The target is an HTH cro/C1-type domain-containing protein from Bacillota.

Target sequence: MDKEQLRIQVAEKIKLIRVEYGYTQSKMAEVLGLSKKTLVQIEKGRTIAGWTTVVAVCALFQDSEVLKGVLGDAPLEIAETIAHHQVERPVGKTLGGKVWWTTLKEKEGFLLQQNMISKHYRIIDDQFDRWFSTFEEGEAYKRFEELDK

Starting minibinder sequence: SYTMEDLKKFVTDNLSEKGQDIFFDLWDEMLEDNFSYFDPDDEEFQKRLRKLIKLAMKIAKVILKKEQQ

Computed backbone of the complex, before any changes:
């Protein structure tokens, strides 16, 4: 899930989160640091909540069952991870767990990696986009050697 | 029950290059979402991995079925 996807998914639930907490629109706007007019526009789907509003929702409504239905048991931790690592993360979801990938070879612009759990192989670029994946070692090395910068 | 080798063989032998690409996008995410540590000697780690392999086989079979439509 990237920053834009998180923003949209949480924004769509703001009304349900407010109702869950029993808040008026005025109270919810106060809690989130919004004007009531802005909150009304968001809840009617006429404006999509900005990133800072979404982060505030994740931080201030962590126990919301609606929010957990979107993000799981730790909404703020998800938002923090995305916020701090979105720019540094590979596009192909290479950020996660403590140690998942071993780099086997590198050339300018590309890495050949092996997953520590499944032992499958992938090729990623310096933008962290995934170019190729396989279980077959020979195919992985062949594709890597064929890559042109 | 399925092993990692069963999954590897099924994906390699049955899915097209496009089907394998779809599978690996999901598989990378599944591994990262389900493990916060790597400990192959831990019983709980192995139990979780076995459940994940079973799910991955299901997904691979769905991908194959869609390719045949």
């Amino acid at each position: 899930m990237d920053k834009e996807q998180l923003r949209i998914q949480v924004a769509e639930k703001i009304k349900l989160i407010r109702v869950e907490y029993g808040y008026t629109q005025s109270k919810m706007a106060e809690v989130l640091g919004l004007s009531k007019k802005t909150l009304v526009q968001i809840e009617k789907g006429r404006t999509i909540a900005g990133w800072t509003t979404v982060v505030a929702v994740c931080a201030l409504f962590q126990d919301s069952e609606v929010l957990k239905g979107v993000l799981g048991d730790a909404p703020l931790e998800i938002a923090e991870t995305i916020a701090h690592h979105q720019v540094e993360r590979p596009v192909g979801k290479t950020l996660g767990g403590k140690v998942w990938w071993t780099t086997l070879k590198e050339k300018e612009g590309f890495l050949l990696q092996q997953n520590m759990i499944s032992k499958h192989y992938r090729i990623i670029d310096d933008q962290f986009d995934r170019w190729f994946s396989t279980f077959e070692e020979g195919e992985a090395y062949k594709r890597f050697e064929e890559l042109d910068k | 029950s399925y092993t990692m080798e069963d999954l590897k063989k099924f994906v390699t032998d049955n899915l097209s290059e496009k089907g394998q690409d779809i599978f690996f996008d999901l598989w990378d995410e599944m591994l990262e979402d389900n493990f916060s540590y790597f400990d192959p000697d831990d019983e709980e780690f192995q139990k979780r991995l076995r459940k994940l392999i079973k799910l991955a086989m299901k997904i691979a079979k769905v991908i194959l079925k869609k390719e045949q439509q």

All structures and effects on binding described here are computed, and however reasonable they seem, none has been measured.

The first mutant carries D25S in the binder's second helix, where Asp25 forms a salt bridge with target Arg130. The mutation is computed to be roughly neutral, and the starting design remains the running best. The binder repositions, and Ser25 hydrogen-bonds to the same arginine, suggesting that a charge here is dispensable.

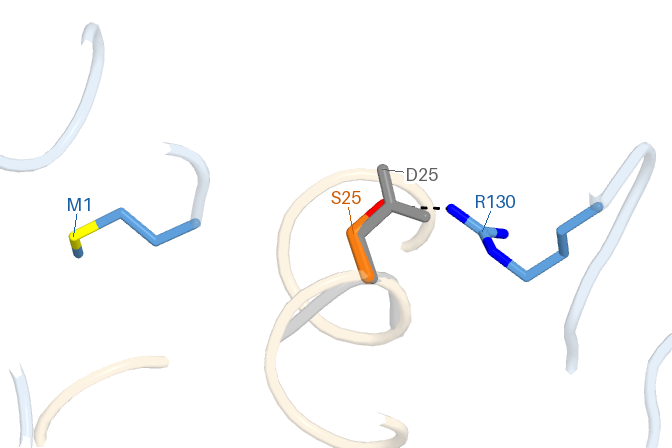
D25S near target Met1 and Arg130, with the old binder overlaid on the new pose; in close-ups the old side chain is gray, the new one orange and target residues blue. Dashes in these pictures mark polar contacts in a single prediction; only those that persist from model to model count as bonds in the text.

D21S+D25S+D33E alters three aspartates of that helix. Binder Asp21 and Asp25 both pair with target Arg130, the former adding a backbone hydrogen bond, while Asp33 has no consistent partner. Predicted stability is essentially unchanged, and the mutations are set aside. In an altered binding pose, Ser25 only grazes the arginine, and neither Ser21 nor Glu33 engages steadily. The contacts do not explain why these losses are tolerated.

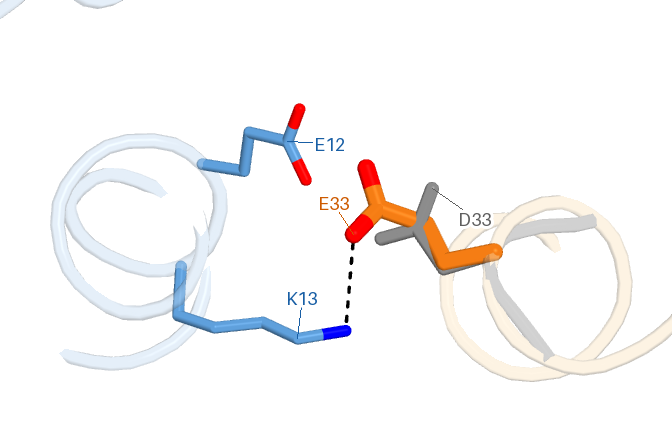
D33E with target Glu12 and Lys13, the old binder overlaid on the new pose.

L7N+Y37L changes binder Leu7 in the first helix and Tyr37 in a loop, which lightly touch target Phe135 and Trp100, respectively. The pair is predicted to destabilize the complex severely, and no reliable binding arrangement emerges. Polar asparagine may disrupt the binder's own helical packing, although its effect cannot be separated from that of Y37L.

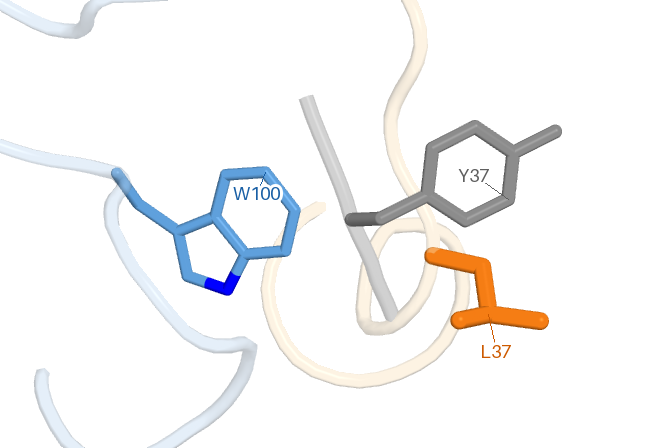
Y37L beside target Trp100, with the mutant superimposed on the earlier design's pose.

D25S+D33E+V62A replaces binder Asp25, a partner of target Arg130, along with Asp33 and the third helix's Val62, neither of which has a lasting target contact. This combination is computed to be strongly favorable and becomes the running best. The binder settles differently, with Ser25 hydrogen-bonded to the arginine. Its Glu33 lies against target Gly50 and Trp51 and hydrogen-bonds to the backbones of Trp51 and Thr52 and to the Thr52 side chain. Binder Ala62 skims target Ala59, Leu60 and Gln62, while binder Ile22 meets target Leu76 and Glu80, although binder Asp21 now approaches that like-charged glutamate.

Plausibly, the longer acid reaches the target backbone while the smaller alanine permits a closer approach. D33E made no such bonds in the second mutant, so the benefit appears to depend on the combination.

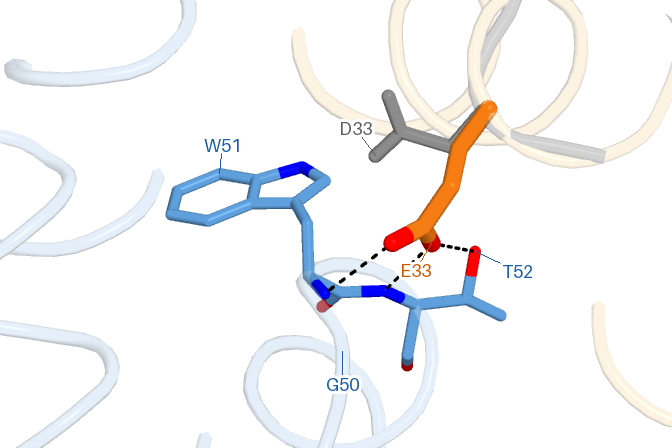
D33E with target Gly50, Trp51 and Thr52, the old binder overlaid on the new pose.

On this background, D21S+L26F changes binder Asp21, bonded to target Arg130 and close to Glu80, and binder Leu26, which rests on target Val55 and Ala79. Together they are expected to hurt considerably. Ser21 hydrogen-bonds to the arginine without a salt bridge, Phe26 finds no stable contact, and binder Ile22 leaves target Leu76. Either the missing charge or a poorly accommodated ring could be responsible.

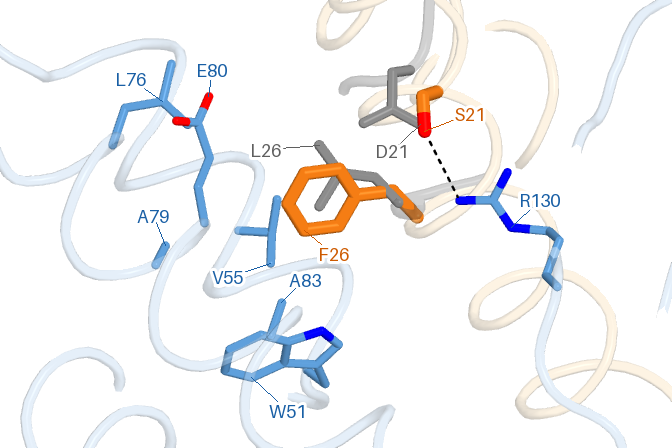
D21S+L26F among target Trp51, Val55, Leu76, Ala79, Glu80, Ala83 and Arg130.

E29G+S36T affects the second helix and the following loop. Binder Glu29 bridges to target Lys3 and leans on Trp51, while binder Ser36 brushes target Gly96, Gly97 and Lys98. The mutant is predicted to stabilize the complex substantially, and both mutations are carried forward. Gly29 retains only marginal contact with target Trp51, and Thr36 remains peripheral, near target Gly96, Gly97 and Trp100. These contacts do not account for the gain, though removing the glutamate might relieve crowding.

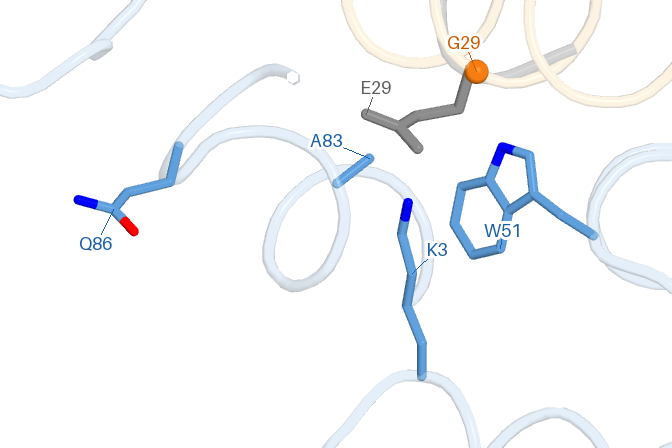
E29G with target Lys3, Trp51, Ala83 and Gln86.

Binder Trp27, in the second helix, lies against target Ser118 and His120. Replacing it through W27N is computed to be highly unfavorable. Asn27 scarcely reaches the histidine, and new contacts by binder Leu26 and Met30 do not compensate. A small polar amide probably cannot replace the indole's broad packing surface.

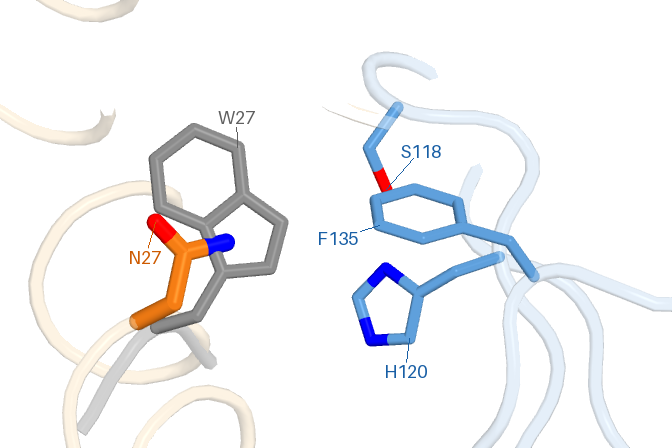
W27N beside target Ser118, His120 and Phe135.

K58L removes a lysine in the binder's third helix that hydrogen-bonds to the backbone of target Glu30 and Val31 and runs alongside Leu60. The mutation is expected to hurt. Leu58 keeps only a glancing contact with the target leucine, and the likely cost is the loss of the amino group that donated to the backbone carbonyls.

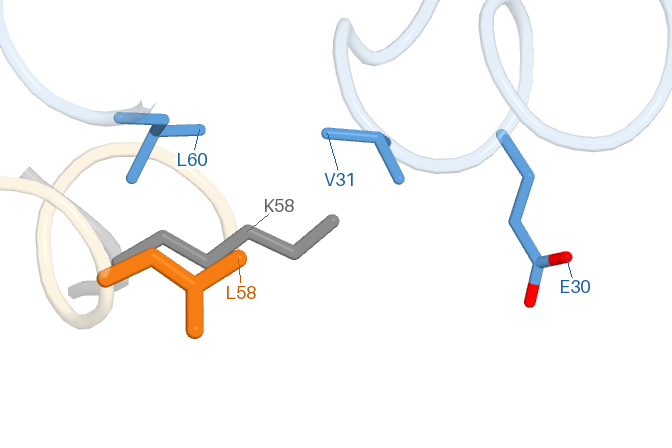
K58L with target Glu30, Val31 and Leu60.

F23I+F35P exchanges two binder phenylalanines: helical Phe23, which contacts target Phe135, and loop residue Phe35, which contacts target Ile117. A large destabilization is predicted, and the binder can no longer be placed with confidence. Losing both rings may weaken hydrophobic packing, and proline may additionally distort the loop.

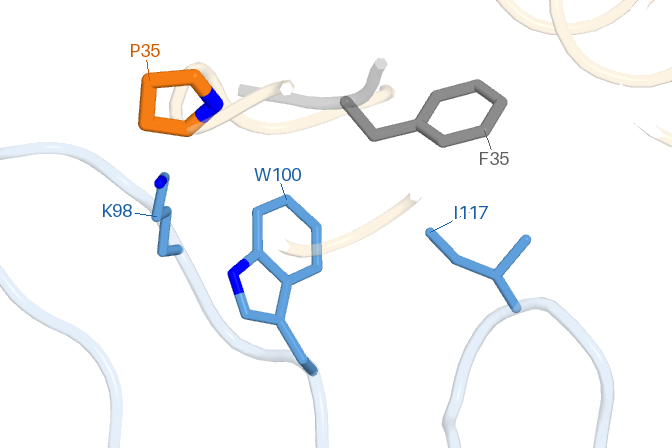
F35P near target Lys98, Trp100 and Ile117, with the mutant superimposed on the earlier design's pose.

Y37V trims binder Tyr37, a loop residue at the fringe of target Trp100. It is expected to make little difference and is not retained. Val37 has no regular partner, and binder Phe23 loses its packing against target Phe135. The tyrosine's marginal contact seems to contribute little.

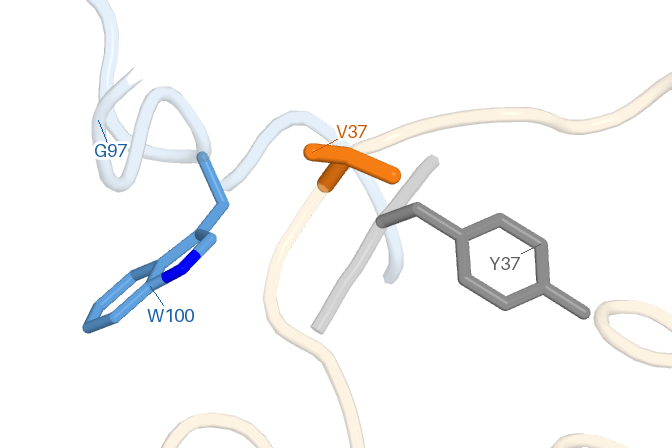
Y37V with target Gly97 and Trp100.

In E17K+L55A, the binder gives up Glu17, salt-bridged to target Arg143, and Leu55, which sits on target Ala56 from the third helix. The result is computed to be very unfavorable. Lys17 pairs with target Glu139 instead, Ala55 disengages, and the binder moves, losing packing at target Leu76 and Ala79. Either the redirected salt bridge or the shorter hydrophobic side chain could unseat it from the target's helices.

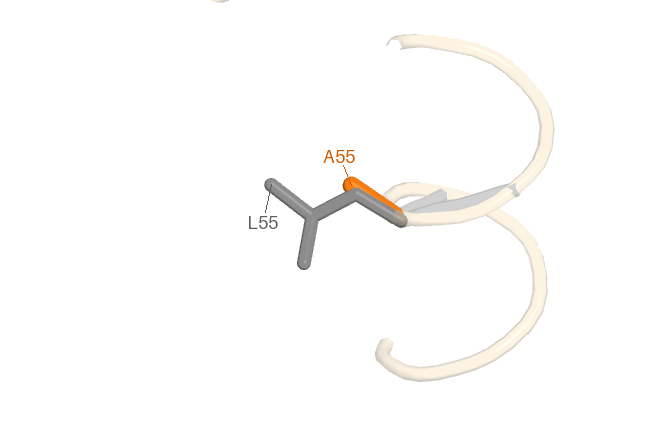
L55A with the old binder overlaid on the new pose and no target residue near enough to draw.

L7I+D21E+F35N involves binder Leu7, at the edge of target Phe135; binder Asp21, between target Arg130 and Glu80; and binder Phe35, on target Ile117. These mutations are predicted to destabilize the complex greatly, leaving no dependable pose. Asparagine seems a poor partner for the nonpolar isoleucine, but both mutants that replace Phe35 carry other mutations, so its role is not isolated.

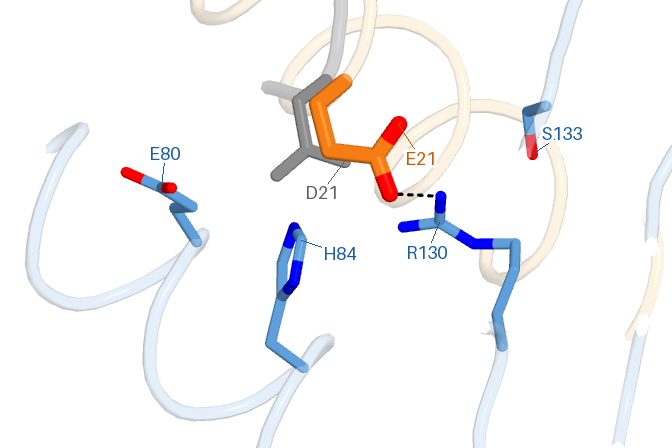
D21E with target Glu80, His84, Arg130 and Ser133.

M30R introduces a charge in the binder's second helix, where Met30 presses against target Thr52. It is expected to hurt badly. No well-defined complex results, perhaps because a bulky guanidinium group is costly to bury in a space suited to a flexible, nonpolar chain.

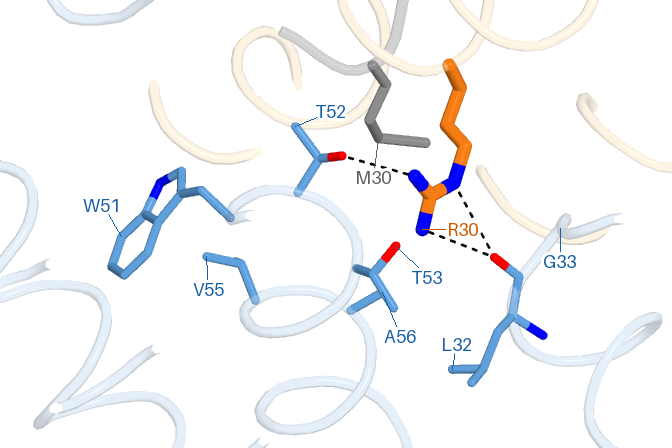
M30R amid target Leu32, Gly33, Trp51, Thr52, Thr53, Val55 and Ala56.

M4K+E32L changes binder Met4, which contacts target Ser118 from the first helix, and binder Glu32, which abuts the like-charged target Glu88. The pair is computed to be unfavorable. Lys4 hydrogen-bonds to the backbone of target Ile117, and Leu32 stays against the glutamate. Any relief of repulsion is apparently outweighed, possibly by lost methionine packing or by placing leucine in polar surroundings.

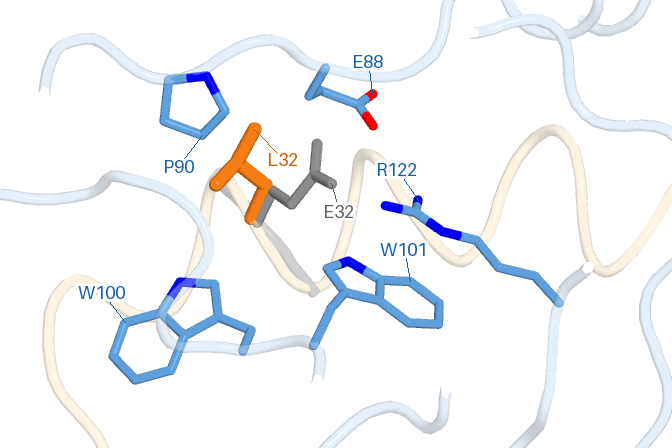
E32L with target Glu88, Pro90, Trp100, Trp101 and Arg122.

E32K+K66R reverses the charge of binder Glu32 beside target Glu88 and replaces binder Lys66, which just reaches target Gln62 and Asp63. This mutant is predicted to destabilize the complex. Lys32 does form a salt bridge with the glutamate, and Arg66 hydrogen-bonds to the glutamine, but binder Trp27 slips off target His120. Nearby target Arg122 may favor an acid at binder position 32, which would fit both replacements, though neither is tested alone.

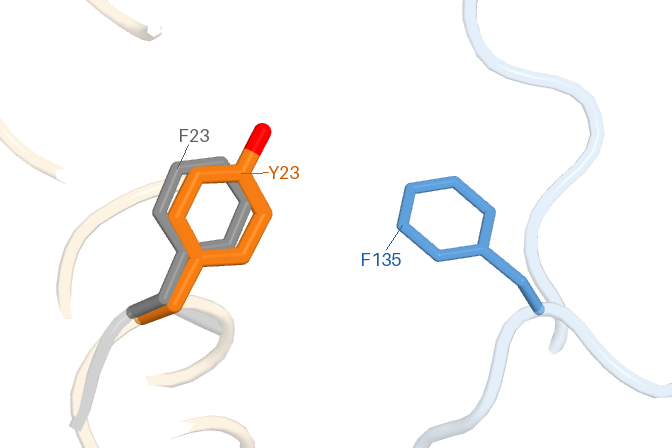
F23Y beside target Phe135.



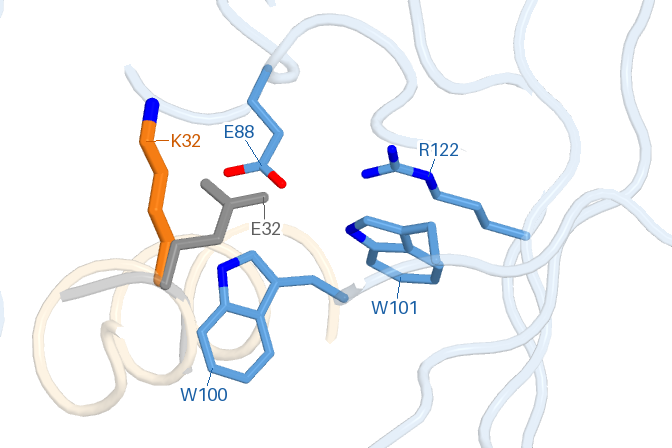
E32K with target Glu88, Trp100, Trp101 and Arg122.

The mutant that precedes E32K+K66R in the series, made from the same running best, is F23Y+L52F. Binder Phe23 rests against target Phe135, and binder Leu52 grazes target Thr52. The combination is computed to be strongly unfavorable. Tyr23 keeps the aromatic contact, but Phe52 has no steady partner, binder Asp28 loses its hydrogen bond to target His120, and binder Leu55 leaves target Ala56. The added hydroxyl or the larger ring may disturb the binder's internal packing.

L26F, now on its own, enlarges binder Leu26, which touches target Trp51, Val55 and Ala79. It is expected to help and joins the running best. Phe26 covers target Val55, Leu76 and Ala79 and makes a backbone hydrogen bond to Trp51, while binder Met30 also reaches target Val55. The ring probably fills this hydrophobic patch more fully. The contrast with D21S+L26F may reflect retention of Asp21, the intervening E29G+S36T, or both.

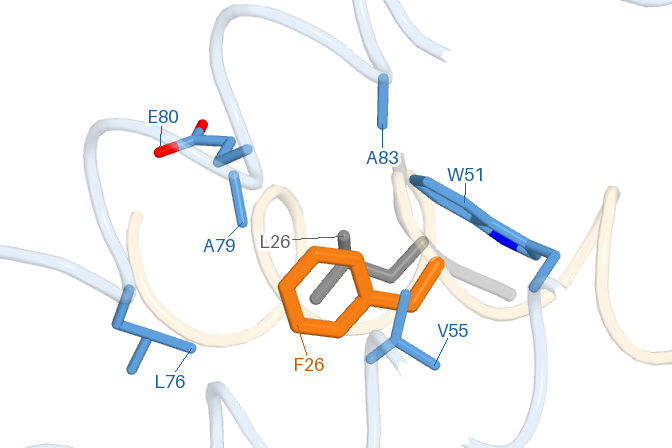
L26F among target Trp51, Val55, Leu76, Ala79, Glu80 and Ala83.

F23I alone removes the binder ring that meets target Phe135. The complex is predicted to be markedly destabilized. Ile23 makes no persistent contact, and as the binder reorients, its Thr12 leaves target Glu136 and its Asp21 loses the backbone hydrogen bond to target Arg130. Shorter, branched isoleucine probably cannot hold the helix in place, which may also have contributed to the outcome of F23I+F35P.

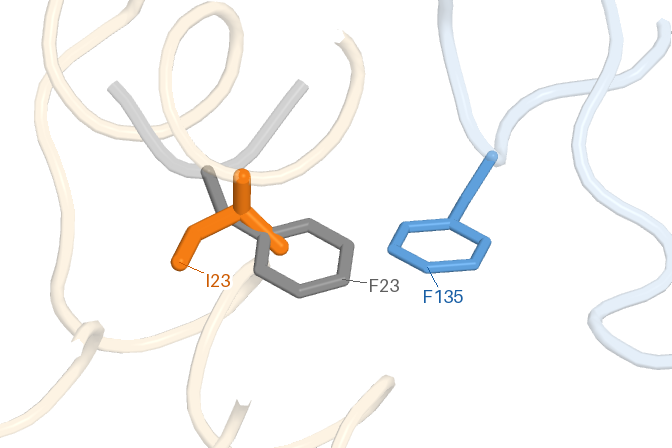
F23I beside target Phe135, the old binder overlaid on the new pose.

F26L+W27L replaces binder Phe26, on target Val55, Leu76 and Ala79, and binder Trp27, on target Ser118 and His120. The double mutant is computed to be unfavorable. Leu26 keeps only the valine contact and Leu27 only the histidine contact. Reversing L26F could itself explain a loss, and the smaller penalty than for W27N hints that leucine preserves some useful packing.

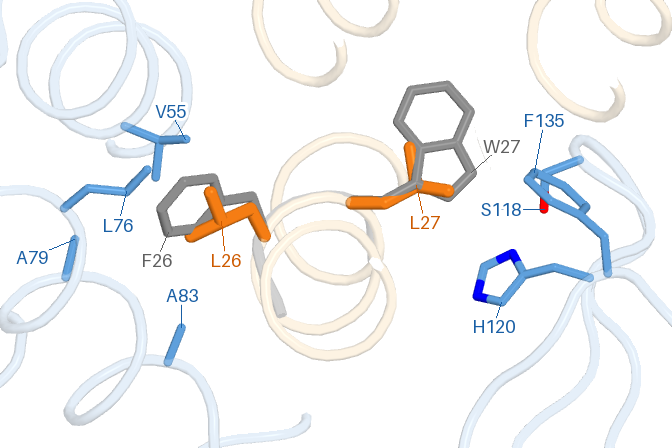
F26L+W27L with target Val55, Leu76, Ala79, Ala83, Ser118, His120 and Phe135.

The best design overall carries D25S+L26F+E29G+D33E+S36T+V62A, which together are predicted to stabilize the complex greatly relative to the start, with a confidently modelled interface.

Final sequence: SYTMEDLKKFVTDNLSEKGQDIFFSFWDGMLEENFTYFDPDDEEFQKRLRKLIKLAMKIAKAILKKEQQ

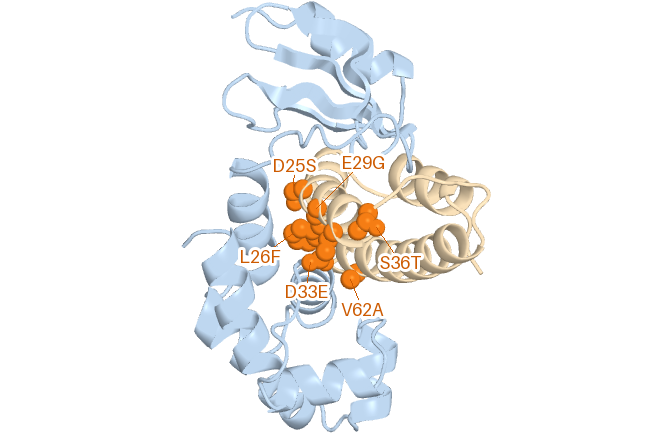
The final complex, with the target pale blue, the binder pale orange and side chains that differ from the start as orange spheres.

The predictions favor a binder whose second helix presents large nonpolar side chains to two regions of the target. In one, binder Phe23, Phe24 and Trp27 cover the strands and loops around target His120 and Phe135, while binder Leu31, Phe35 and Phe38 gather around target Ile117. In the other, binder Ile22, Phe26 and Met30 meet the helical surface formed by target Thr52, Val55, Leu76 and Ala79, supported by binder Leu55 and a small Ala62. Several of these positions are never varied alone.

The favored polar anchors are binder Glu33 at target Trp51 and Thr52, binder Lys58 at the backbone of target Glu30 and Val31, and binder acids facing target Arg130 (position 21) and Arg122 (positions 28 and 32). Small residues suffice at binder positions 25 and 29. The predictions disfavor isoleucine at 23, a small polar residue at 27, arginine at 30 and leucine at 58. They also caution against judging charge pairs in isolation, since mutants that remove an apparent repulsion or add a salt bridge can still fare worse.